# Fitting a minibinder to the flagellar protein FlbD

The chosen site on FlbD, a flagellar protein from Bacilli, poses a problem of mixed chemistry. Isoleucine, methionine and tyrosine side chains lie beside a strand bearing glutamates. A binder has to cover the greasy parts without leaving charges or backbone polar groups buried and unpaired.

Target sequence: MIHLTRMNGISFHLNAIMIEVIEATPDTVITLVSGRKYIVREHADEVIDQITRYYRSIGLVGNIASQVGGGHLE

Starting 90-residue minibinder: SSSKVYVVFLGPDGRFFAVQKGVPPEDDDPETLRLKIKRFERIKKRLEKQLKKADDSEKNKKKKRDLKENIKVAKKMLKKLKAKLKEKEQ

Co-folded model of the target and the binder:
């Protein structure tokens, strides 16, 4: 679970592996595989960082070459 | 124009999937769907391996619960992705 904040200030949790899309328009919009959307106060970089930390905590990854801000790994 | 960042999934070996630009992914193309399915299958296998490694001690109780929950979520996501792929291959 990662911890996020809606635009109205109410906090909530999402399962990180359900996240399909993160859009950085002026707002951060998260789309789940289910098609549900959330607009959150956190920047896309923080959302990615929380996902990375969660994956590490449950043993999904040992070392992560994280990329922030819409980059890609080669 | 608007820049869009898509973080698809974090693979078991620490790789992020590429960012899609331009179009929101309401309908992924079949190649993208196959990549997502392959990575979720690897995620599920790694979660199952971690679950088998975790003994029944009290210190592992929360970790085992989290692993079981994530395996269930990965199965649901695989079912959804495979259905999307089948629909697009008609």
């Amino acid at each position: 679970m990662i911890h996020l904040t809606r635009m109205n200030g109410i906090s909530f949790h999402l399962n990180a592996i359900m996240i399909e899309v993160i859009e950085a328009t002026p707002d951060t919009v998260i789309t789940l595989v289910s098609g549900r959307k959330y607009i959150v106060r956190e920047h896309a970089d923080e959302v990615i960082d929380q996902i990375t930390r969660y994956y590490r905590s449950i043993g999904l990854v040992g070392n992560i070459a994280s990329q922030v801000g819409g980059g890609h790994l080669e | 124009s608007s820049s869009k960042v898509y973080v698809v999934f974090l693979g078991p070996d620490g790789r992020f999937f590429a960012v899609q630009k331009g179009v929101p992914p309401e309908d992924d193309d079949p190649e993208t769907l196959r990549l997502k399915i392959k990575r979720f299958e690897r995620i599920k296998k790694r979660l199952e391996k971690q679950l088998k490694k975790a003994d029944d001690s009290e210190k592992n109780k929360k970790k085992k619960r989290d692993l079981k929950e994530n395996i269930k979520v990965a199965k649901k996501m695989l079912k959804k992705l495979k259905a999307k792929l089948k629909e697009k291959e008609q």

All structures and outcomes here were computed, and none was tested in the laboratory.

At the start, the binder's two helices lay against the target's Ile17, Met18 and Leu60, and binder Lys36 formed a salt bridge with target Glu20. Each mutant was built from the running best and compared with it. Swaps always refer to the binder.

## 1. P12I, V19A and F40L

Binder Pro12 and Val19 had no lasting contact with the target, while Phe40, in the first helix, rested on target Ile17. The predicted effect was neutral. The binder shifted, Leu40 only grazed Ile17, and the other new residues found no partner.

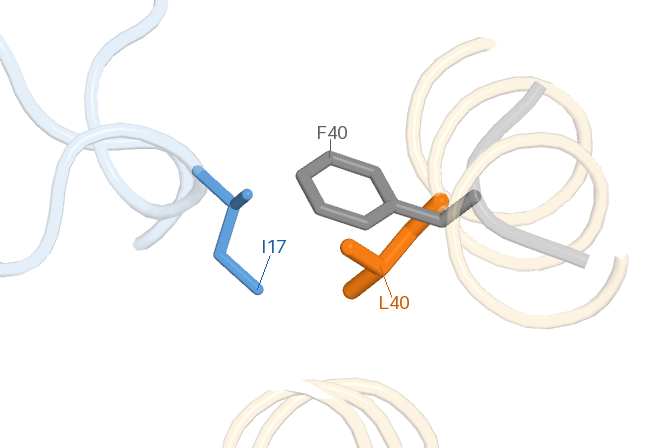
F40L near target Ile17, with the old binder overlaid on the new pose, the old side chain in gray, the new in orange and the target in blue. The close-ups each come from a single predicted structure, whose polar contacts are dashed; the text goes by what most predictions agree on, which may be fewer bonds.

## 2. S3H, V7I and F40D

Binder Ser3 brushed target Ala24, Val7 brushed Glu20 and Val21, and Phe40 leaned on Ile17. This mutant had a negative predicted effect and could not be placed reliably. A charged aspartate beside greasy Ile17 was a plausible culprit, though it was not tested alone.

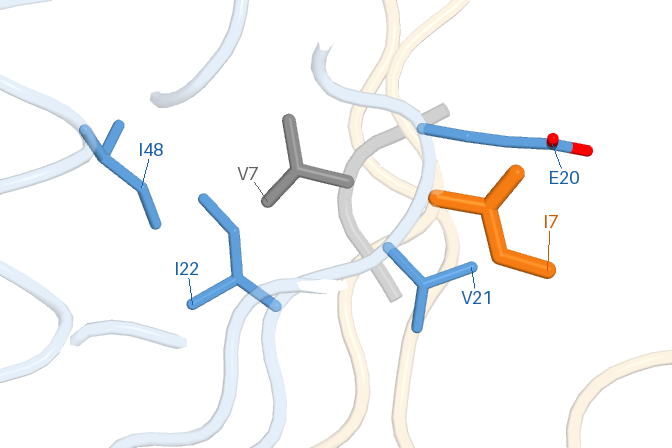
V7I with target Glu20, Val21, Ile22 and Ile48.

## 3. D28N and F40L

Binder Asp28 sat in a loop with no regular partner, and Phe40 touched target Ile17. The prediction showed no real change. The pose was too uncertain to interpret, but neither mutant carrying Leu40 had offered an advantage.

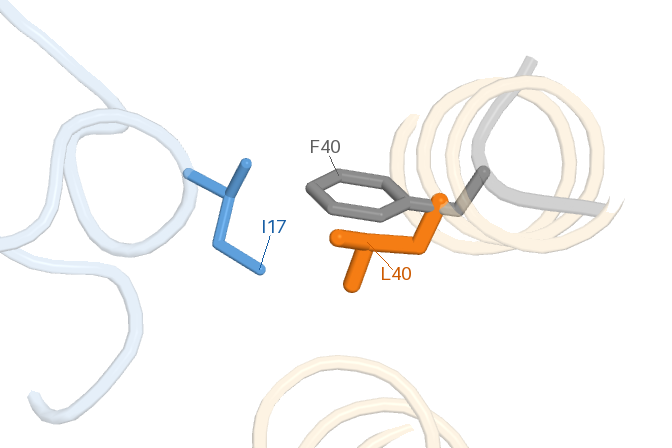
F40L beside target Ile17.

## 4. V7L and R15K

Val7, on the binder's first strand, skimmed target Glu20 and Val21, and Arg15, on the second, skimmed Leu73. The predicted effect was positive, and this mutant became the running best.

Leu7 settled against target Val21, while Lys15 lightly touched Ile64 and Gln67. Binder Leu10 also gained contact with target Leu60, and Phe16 with Ile51. Leucine's longer reach may have helped seat the strands, although the two swaps were not separated.

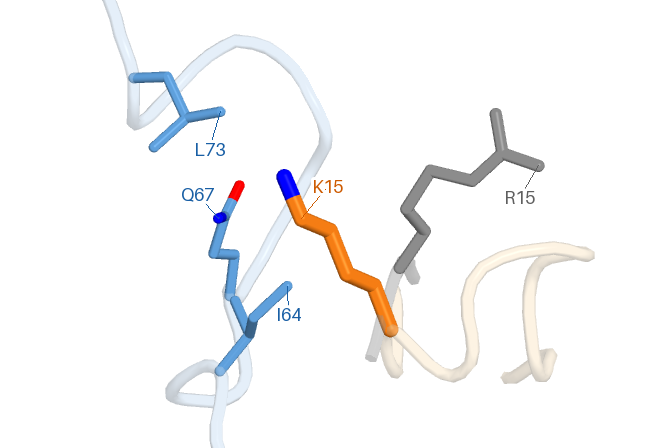
R15K with target Ile64, Gln67 and Leu73.

## 5. K4R and F16L

Binder Lys4 shared a backbone hydrogen bond with target Ala24, and Phe16 lay against Ile48, Ile51 and Tyr55. Together the swaps were predicted to make little difference. Arg4 kept the bond, and Leu16 touched target Ile51, Thr52 and Tyr55, suggesting that another nonpolar side chain could serve on this helical face.

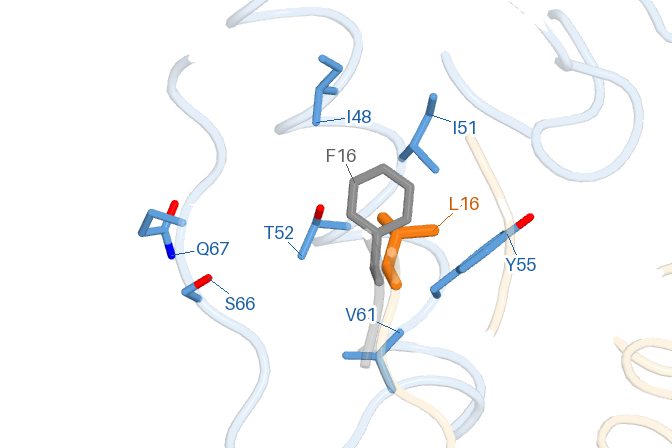
F16L among target residues including Ile48, Ile51, Thr52 and Tyr55.

## 6. S3H and K4R

Binder Ser3 rested on target Thr25, next to the backbone bond between Lys4 and target Ala24. The predicted effect was negligible. His3 and Arg4 preserved both interactions, probably because these depended little on the side chains.

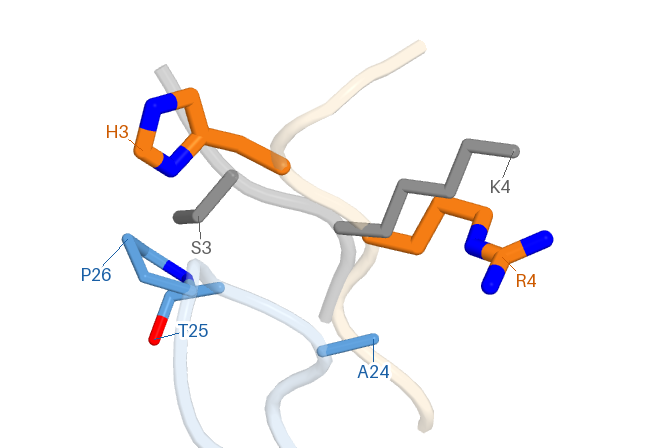
K4R and S3H near target Ala24, Thr25 and Pro26.

## 7. A18V, K36R and I43L

Binder Ala18 just reached target Ile48, Gly69 and Gly70. In the first helix, Lys36 paired with target Glu20, and Ile43 touched Ile17 and Leu60. The predicted effect was strongly positive, making this the new running best, with V7L and R15K retained.

Val18 now pressed against target Ile48, Arg36 kept the salt bridge, and Leu43 stayed on Ile17. Binder Leu7 gained contact with target Glu20, Pro25 with Val21 and Phe40 with Met18, while Leu10 and Arg46 left Leu60. Valine suits strands and may have filled space that alanine left empty, but the credit belonged to the three swaps jointly.

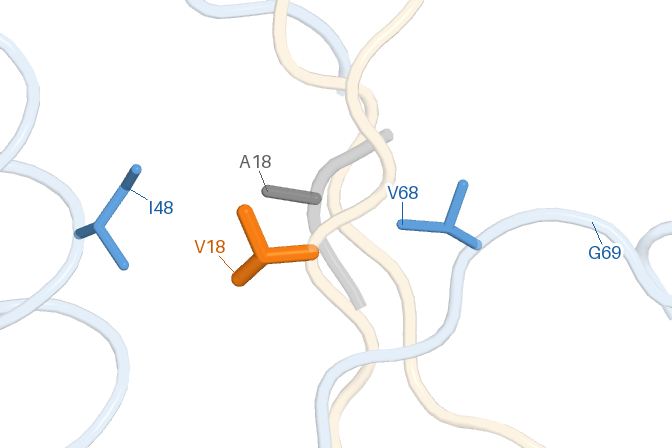
A18V with target Ile48, Val68 and Gly69.

## 8. K4R, Y6F and R39K

Binder Lys4 bonded to the backbone of target Ala24. Tyr6 did likewise with Ile22, while contacting Ile22, Ala44 and Ile48. Arg39 grazed target Glu20, Leu73 and Glu74. The result was a large negative predicted effect.

Arg4 and Phe6 kept those contacts, but Lys39 drifted toward target Ile19 and Val33, and binder Leu7 lost Glu20. Since K4R had been tolerated earlier, suspicion fell on the missing tyrosine hydroxyl or arginine guanidinium, though the contacts could not settle the matter.

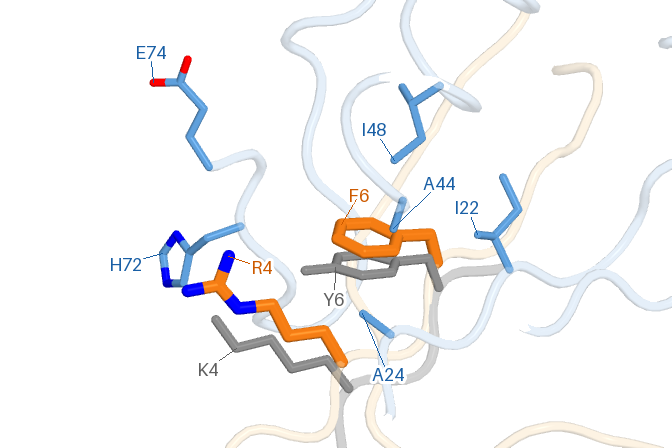
Y6F and K4R with target residues including Ile22, Ala24, Ala44 and Ile48.

## 9. P24V and L47V

Binder Pro24 lightly touched target Glu23, and Leu47, in the first helix, leaned on Leu60. The predicted effect was negative. Val24 only brushed target Val21 and Glu23, and Val47 had no lasting partner. Valine was probably too short to reach Leu60, though removing proline may also have loosened the loop.

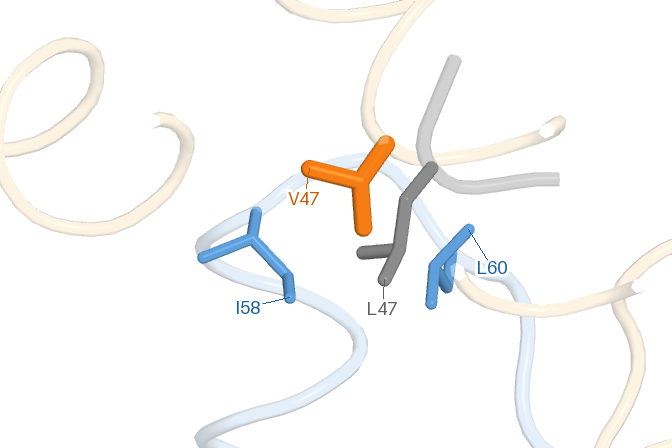
L47V near target Ile58 and Leu60.

## 10. K4L, Y6H and R39K

Binder Lys4 and Tyr6 paired with the target's strand at Ala24 and Ile22, and Arg39 lay loosely by Glu20, Leu73 and Glu74. The prediction was sharply negative.

The binder shifted, and both backbone bonds disappeared. His6 merely grazed target Ile22, and Lys39 brushed Ile17, Ile19 and Val33. The smaller, more polar histidine may have suited the greasy patch poorly, but the accompanying swaps clouded that inference.

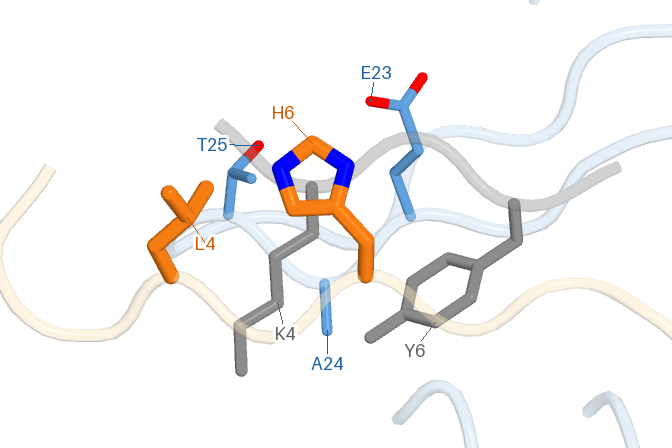
Y6H and K4L by target Glu23, Ala24 and Thr25, with the old binder overlaid on the new pose.

## 11. L7H, F17H and V73I

Binder Leu7 lay against target Glu20, Phe17 against Gln67, and Val73, in the second helix, against Ile17 and Met18. These swaps had a strongly negative predicted effect. Ile73 kept its partners, but His7 only skimmed target Glu20 and Val21, and His17 lost steady contact. Making both strands more polar probably weakened their packing.

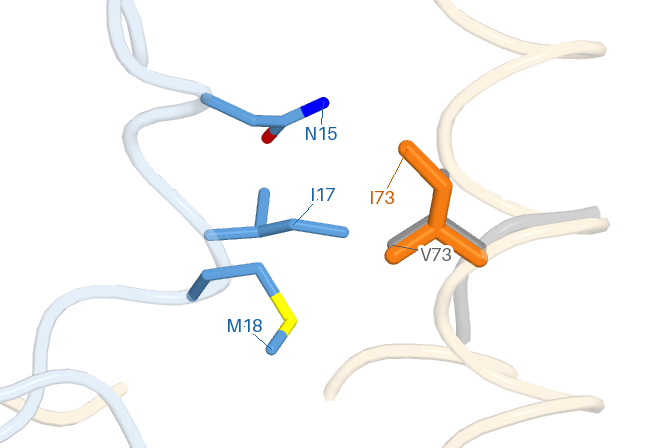
V73I with target Asn15, Ile17 and Met18.

## 12. F16Y and L81A

Binder Phe16 nestled among target Ile51, Thr52, Tyr55 and Val61, while Leu81 covered Val33. The predicted effect was negative by a wide margin.

Tyr16 gained hydrogen bonds to target Thr52 and the Asn63 backbone, but Ala81 fell short of Val33. Binder Phe40 also lost target Met18, and Leu47 lost Leu60. The new polar contacts apparently could not repay the lost nonpolar ones.

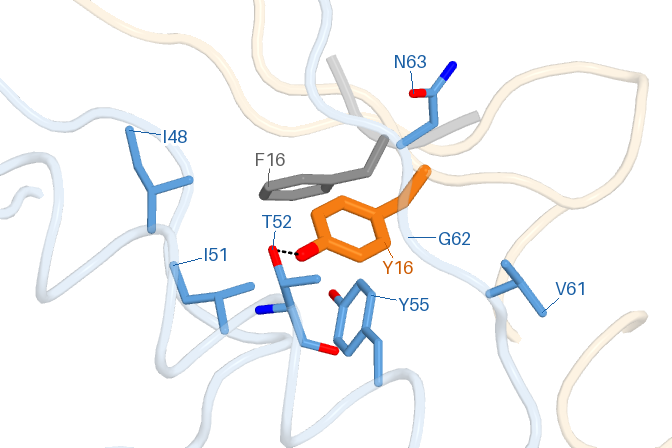
F16Y among target residues including Ile51, Thr52, Tyr55 and Asn63.

## 13. Y6L and V18L

Binder Tyr6 and Val18, on separate strands, both touched target Ile48, and Tyr6 also covered Ile22 and Ala44. A large negative effect was predicted.

Leu6 kept only the backbone bond to target Ile22, Leu18 made no lasting contact, and the shifted binder lost its bond to Ala24. Both leucines were nonpolar, so this patch seemed to need a particular shape as well.

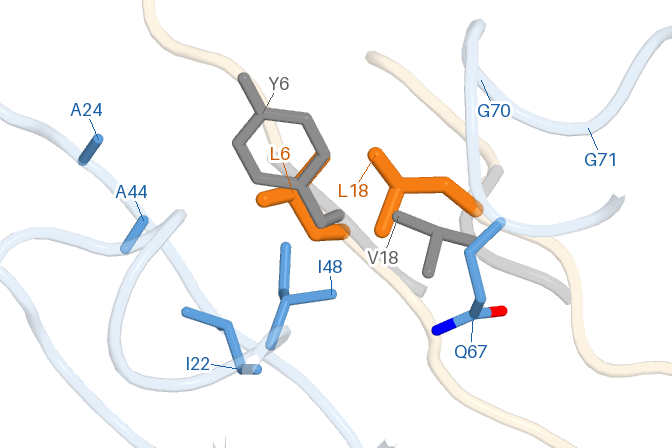
Y6L and V18L with target residues including Ile22, Ala44 and Ile48.

## 14. V5M and R39N

Binder Val5 rested on target Glu23, and Arg39 brushed Glu20, Leu73 and Glu74. The predicted effect was heavily negative.

Met5 reached target Val21 as well as Glu23, but Asn39 had no regular partner, and binder Val18 came off Ile48. Arginine's long, charged side chain may have mattered near the glutamates, or methionine may have unsettled the strand.

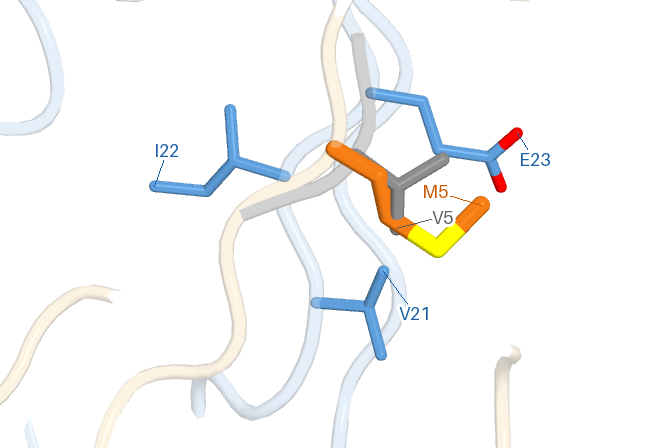
V5M with target Val21, Ile22 and Glu23.

## 15. S3G and K4L

Binder Ser3 skimmed target Ala24 and Thr25, and Lys4 bonded to the Ala24 backbone. The predicted effect was essentially nil. Gly3 and Leu4 both made backbone bonds with Ala24, although binder Leu7 lost target Glu20. This suggested that K4L alone had not caused the decline in mutant 10.

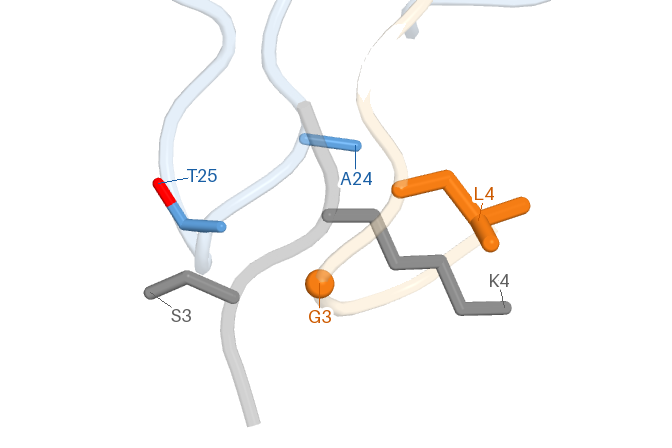
K4L and S3G beside target Ala24 and Thr25.

## 16. R39K and L43V

Binder Arg39 lightly touched target Glu20, Leu73 and Glu74, and Leu43, a helical turn away, sat on Ile17. The pair proved strongly negative in the prediction.

Lys39 bonded to the Ile17 backbone, and Val43 still touched Ile17. However, the binder shifted, and its Phe16 and Pro25 lost target Ile51 and Val21. Either shorter side chain could have reseated the helix at the expense of distant contacts.

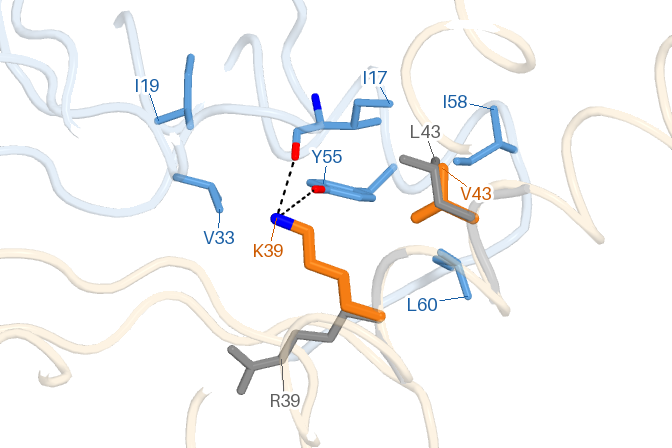
R39K and L43V near target residues including Ile17, Ile19 and Val33, with the old binder overlaid on the new pose.

## 17. V5Y and L43F

Binder Val5 contacted target Glu23, and Leu43 contacted Ile17. Here the predicted effect was large and negative.

Tyr5 stayed on Glu23, and Phe43 spread across target Ile17, Tyr55 and Leu60. Meanwhile, binder Leu7, Phe40 and Met77 lost target Glu20, Met18 and Ser34, respectively. The bulky rings may have gained local contact by displacing their neighbors.

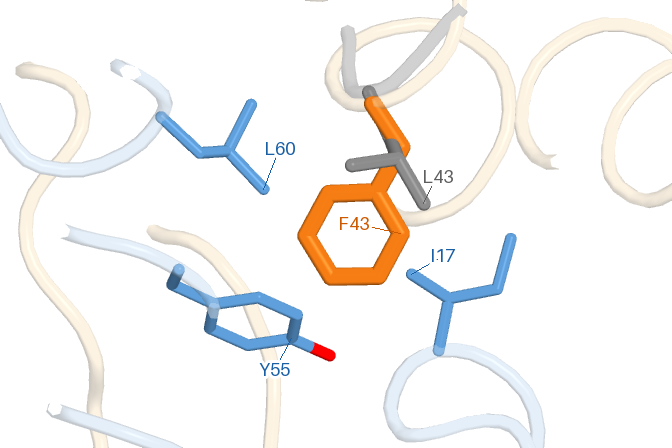
L43F with target Ile17, Tyr55 and Leu60.

## 18. R36H, L43M and L67M

Binder Arg36 formed the salt bridge with target Glu20, Leu43 lay on Ile17, and Leu67 lay on Ile58. The predicted effect was severely negative, and no dependable pose emerged. Histidine, short and mostly uncharged, would be a poor partner for Glu20, but the flexible methionines may have contributed too.

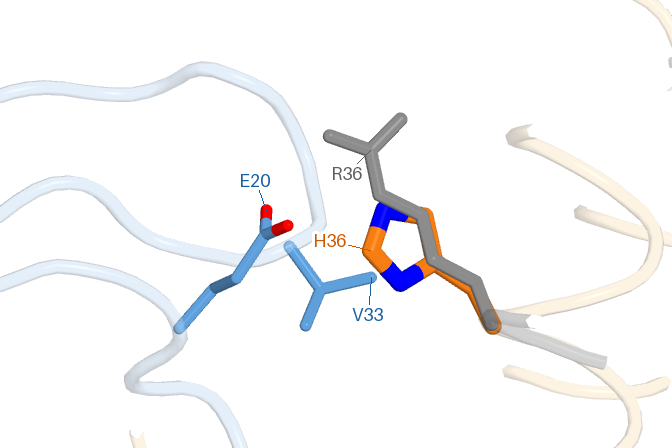
R36H near target Glu20 and Val33.

## 19. K4H, R39N and L67R

Binder Lys4 bonded to target Ala24, Arg39 grazed Glu20, Leu73 and Glu74, and Leu67 covered Ile58. The predicted effect was strongly negative, with the binder's placement left uncertain. Position 4 had accepted other side chains, so losing Arg39 or putting a charge against Ile58 seemed likelier causes.

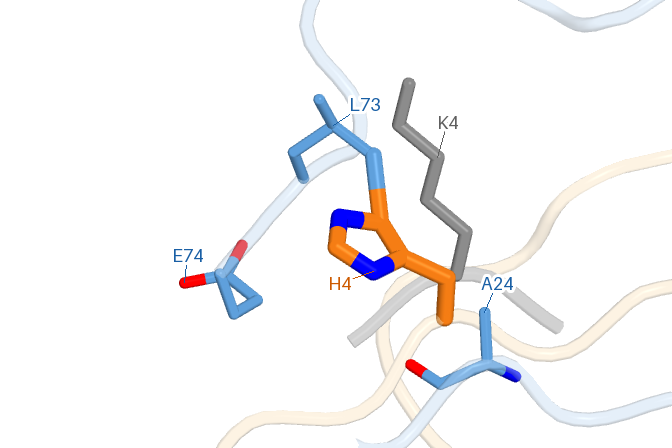
K4H with target Ala24, Leu73 and Glu74.

## What the predictions favor on FlbD

The best design overall was mutant 7, carrying V7L, R15K, A18V, K36R and I43L. It was predicted to be far better than the start, with a confidently modelled interface.

Final sequence: SSSKVYLVFLGPDGKFFVVQKGVPPEDDDPETLRLRIKRFERLKKRLEKQLKKADDSEKNKKKKRDLKENIKVAKKMLKKLKAKLKEKEQ

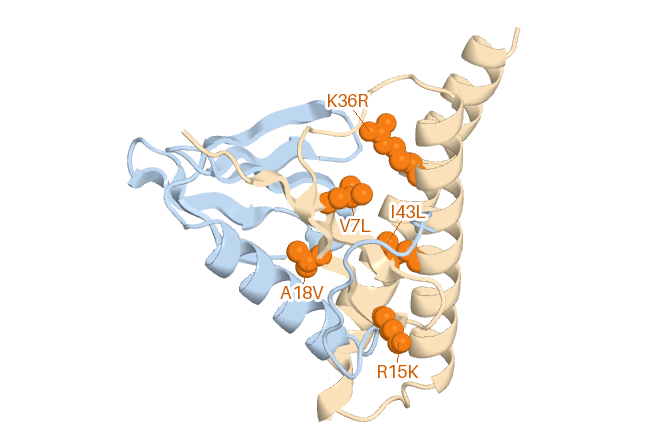
The whole final complex, with the target in pale blue, the binder in pale orange and side chains that differ from the start as orange spheres.

The predictions favored a binder strand paired with the target's, through backbone bonds from Lys4, Tyr6 and Val8 to target Ala24, Ile22 and Glu20. Positions 3 and 4 tolerated varied side chains. Further along, the preferred residues were tyrosine at 6 and valine at 18 against target Ile48, leucine at 7, and a nonpolar residue at 16 against Ile51 and Tyr55.

The binder's helices supplied a nonpolar cover: Phe40, Leu43, Val73 and Met77 around target Ile17 and Met18, Leu47 on Leu60, Leu67 on Ile58, and Leu81 on Val33. Binder Asn70 added hydrogen bonds to target Asn15 and Tyr54, and a long, positive side chain at 36 paired with Glu20. Arg39 looked worth keeping despite its light contacts, since every mutant that replaced it fared far worse, although always alongside other swaps.

The predictions argued against shortening the helical leucines, placing polar or charged groups on greasy patches, and adding bulk or hydrogen bonds at the cost of packing elsewhere.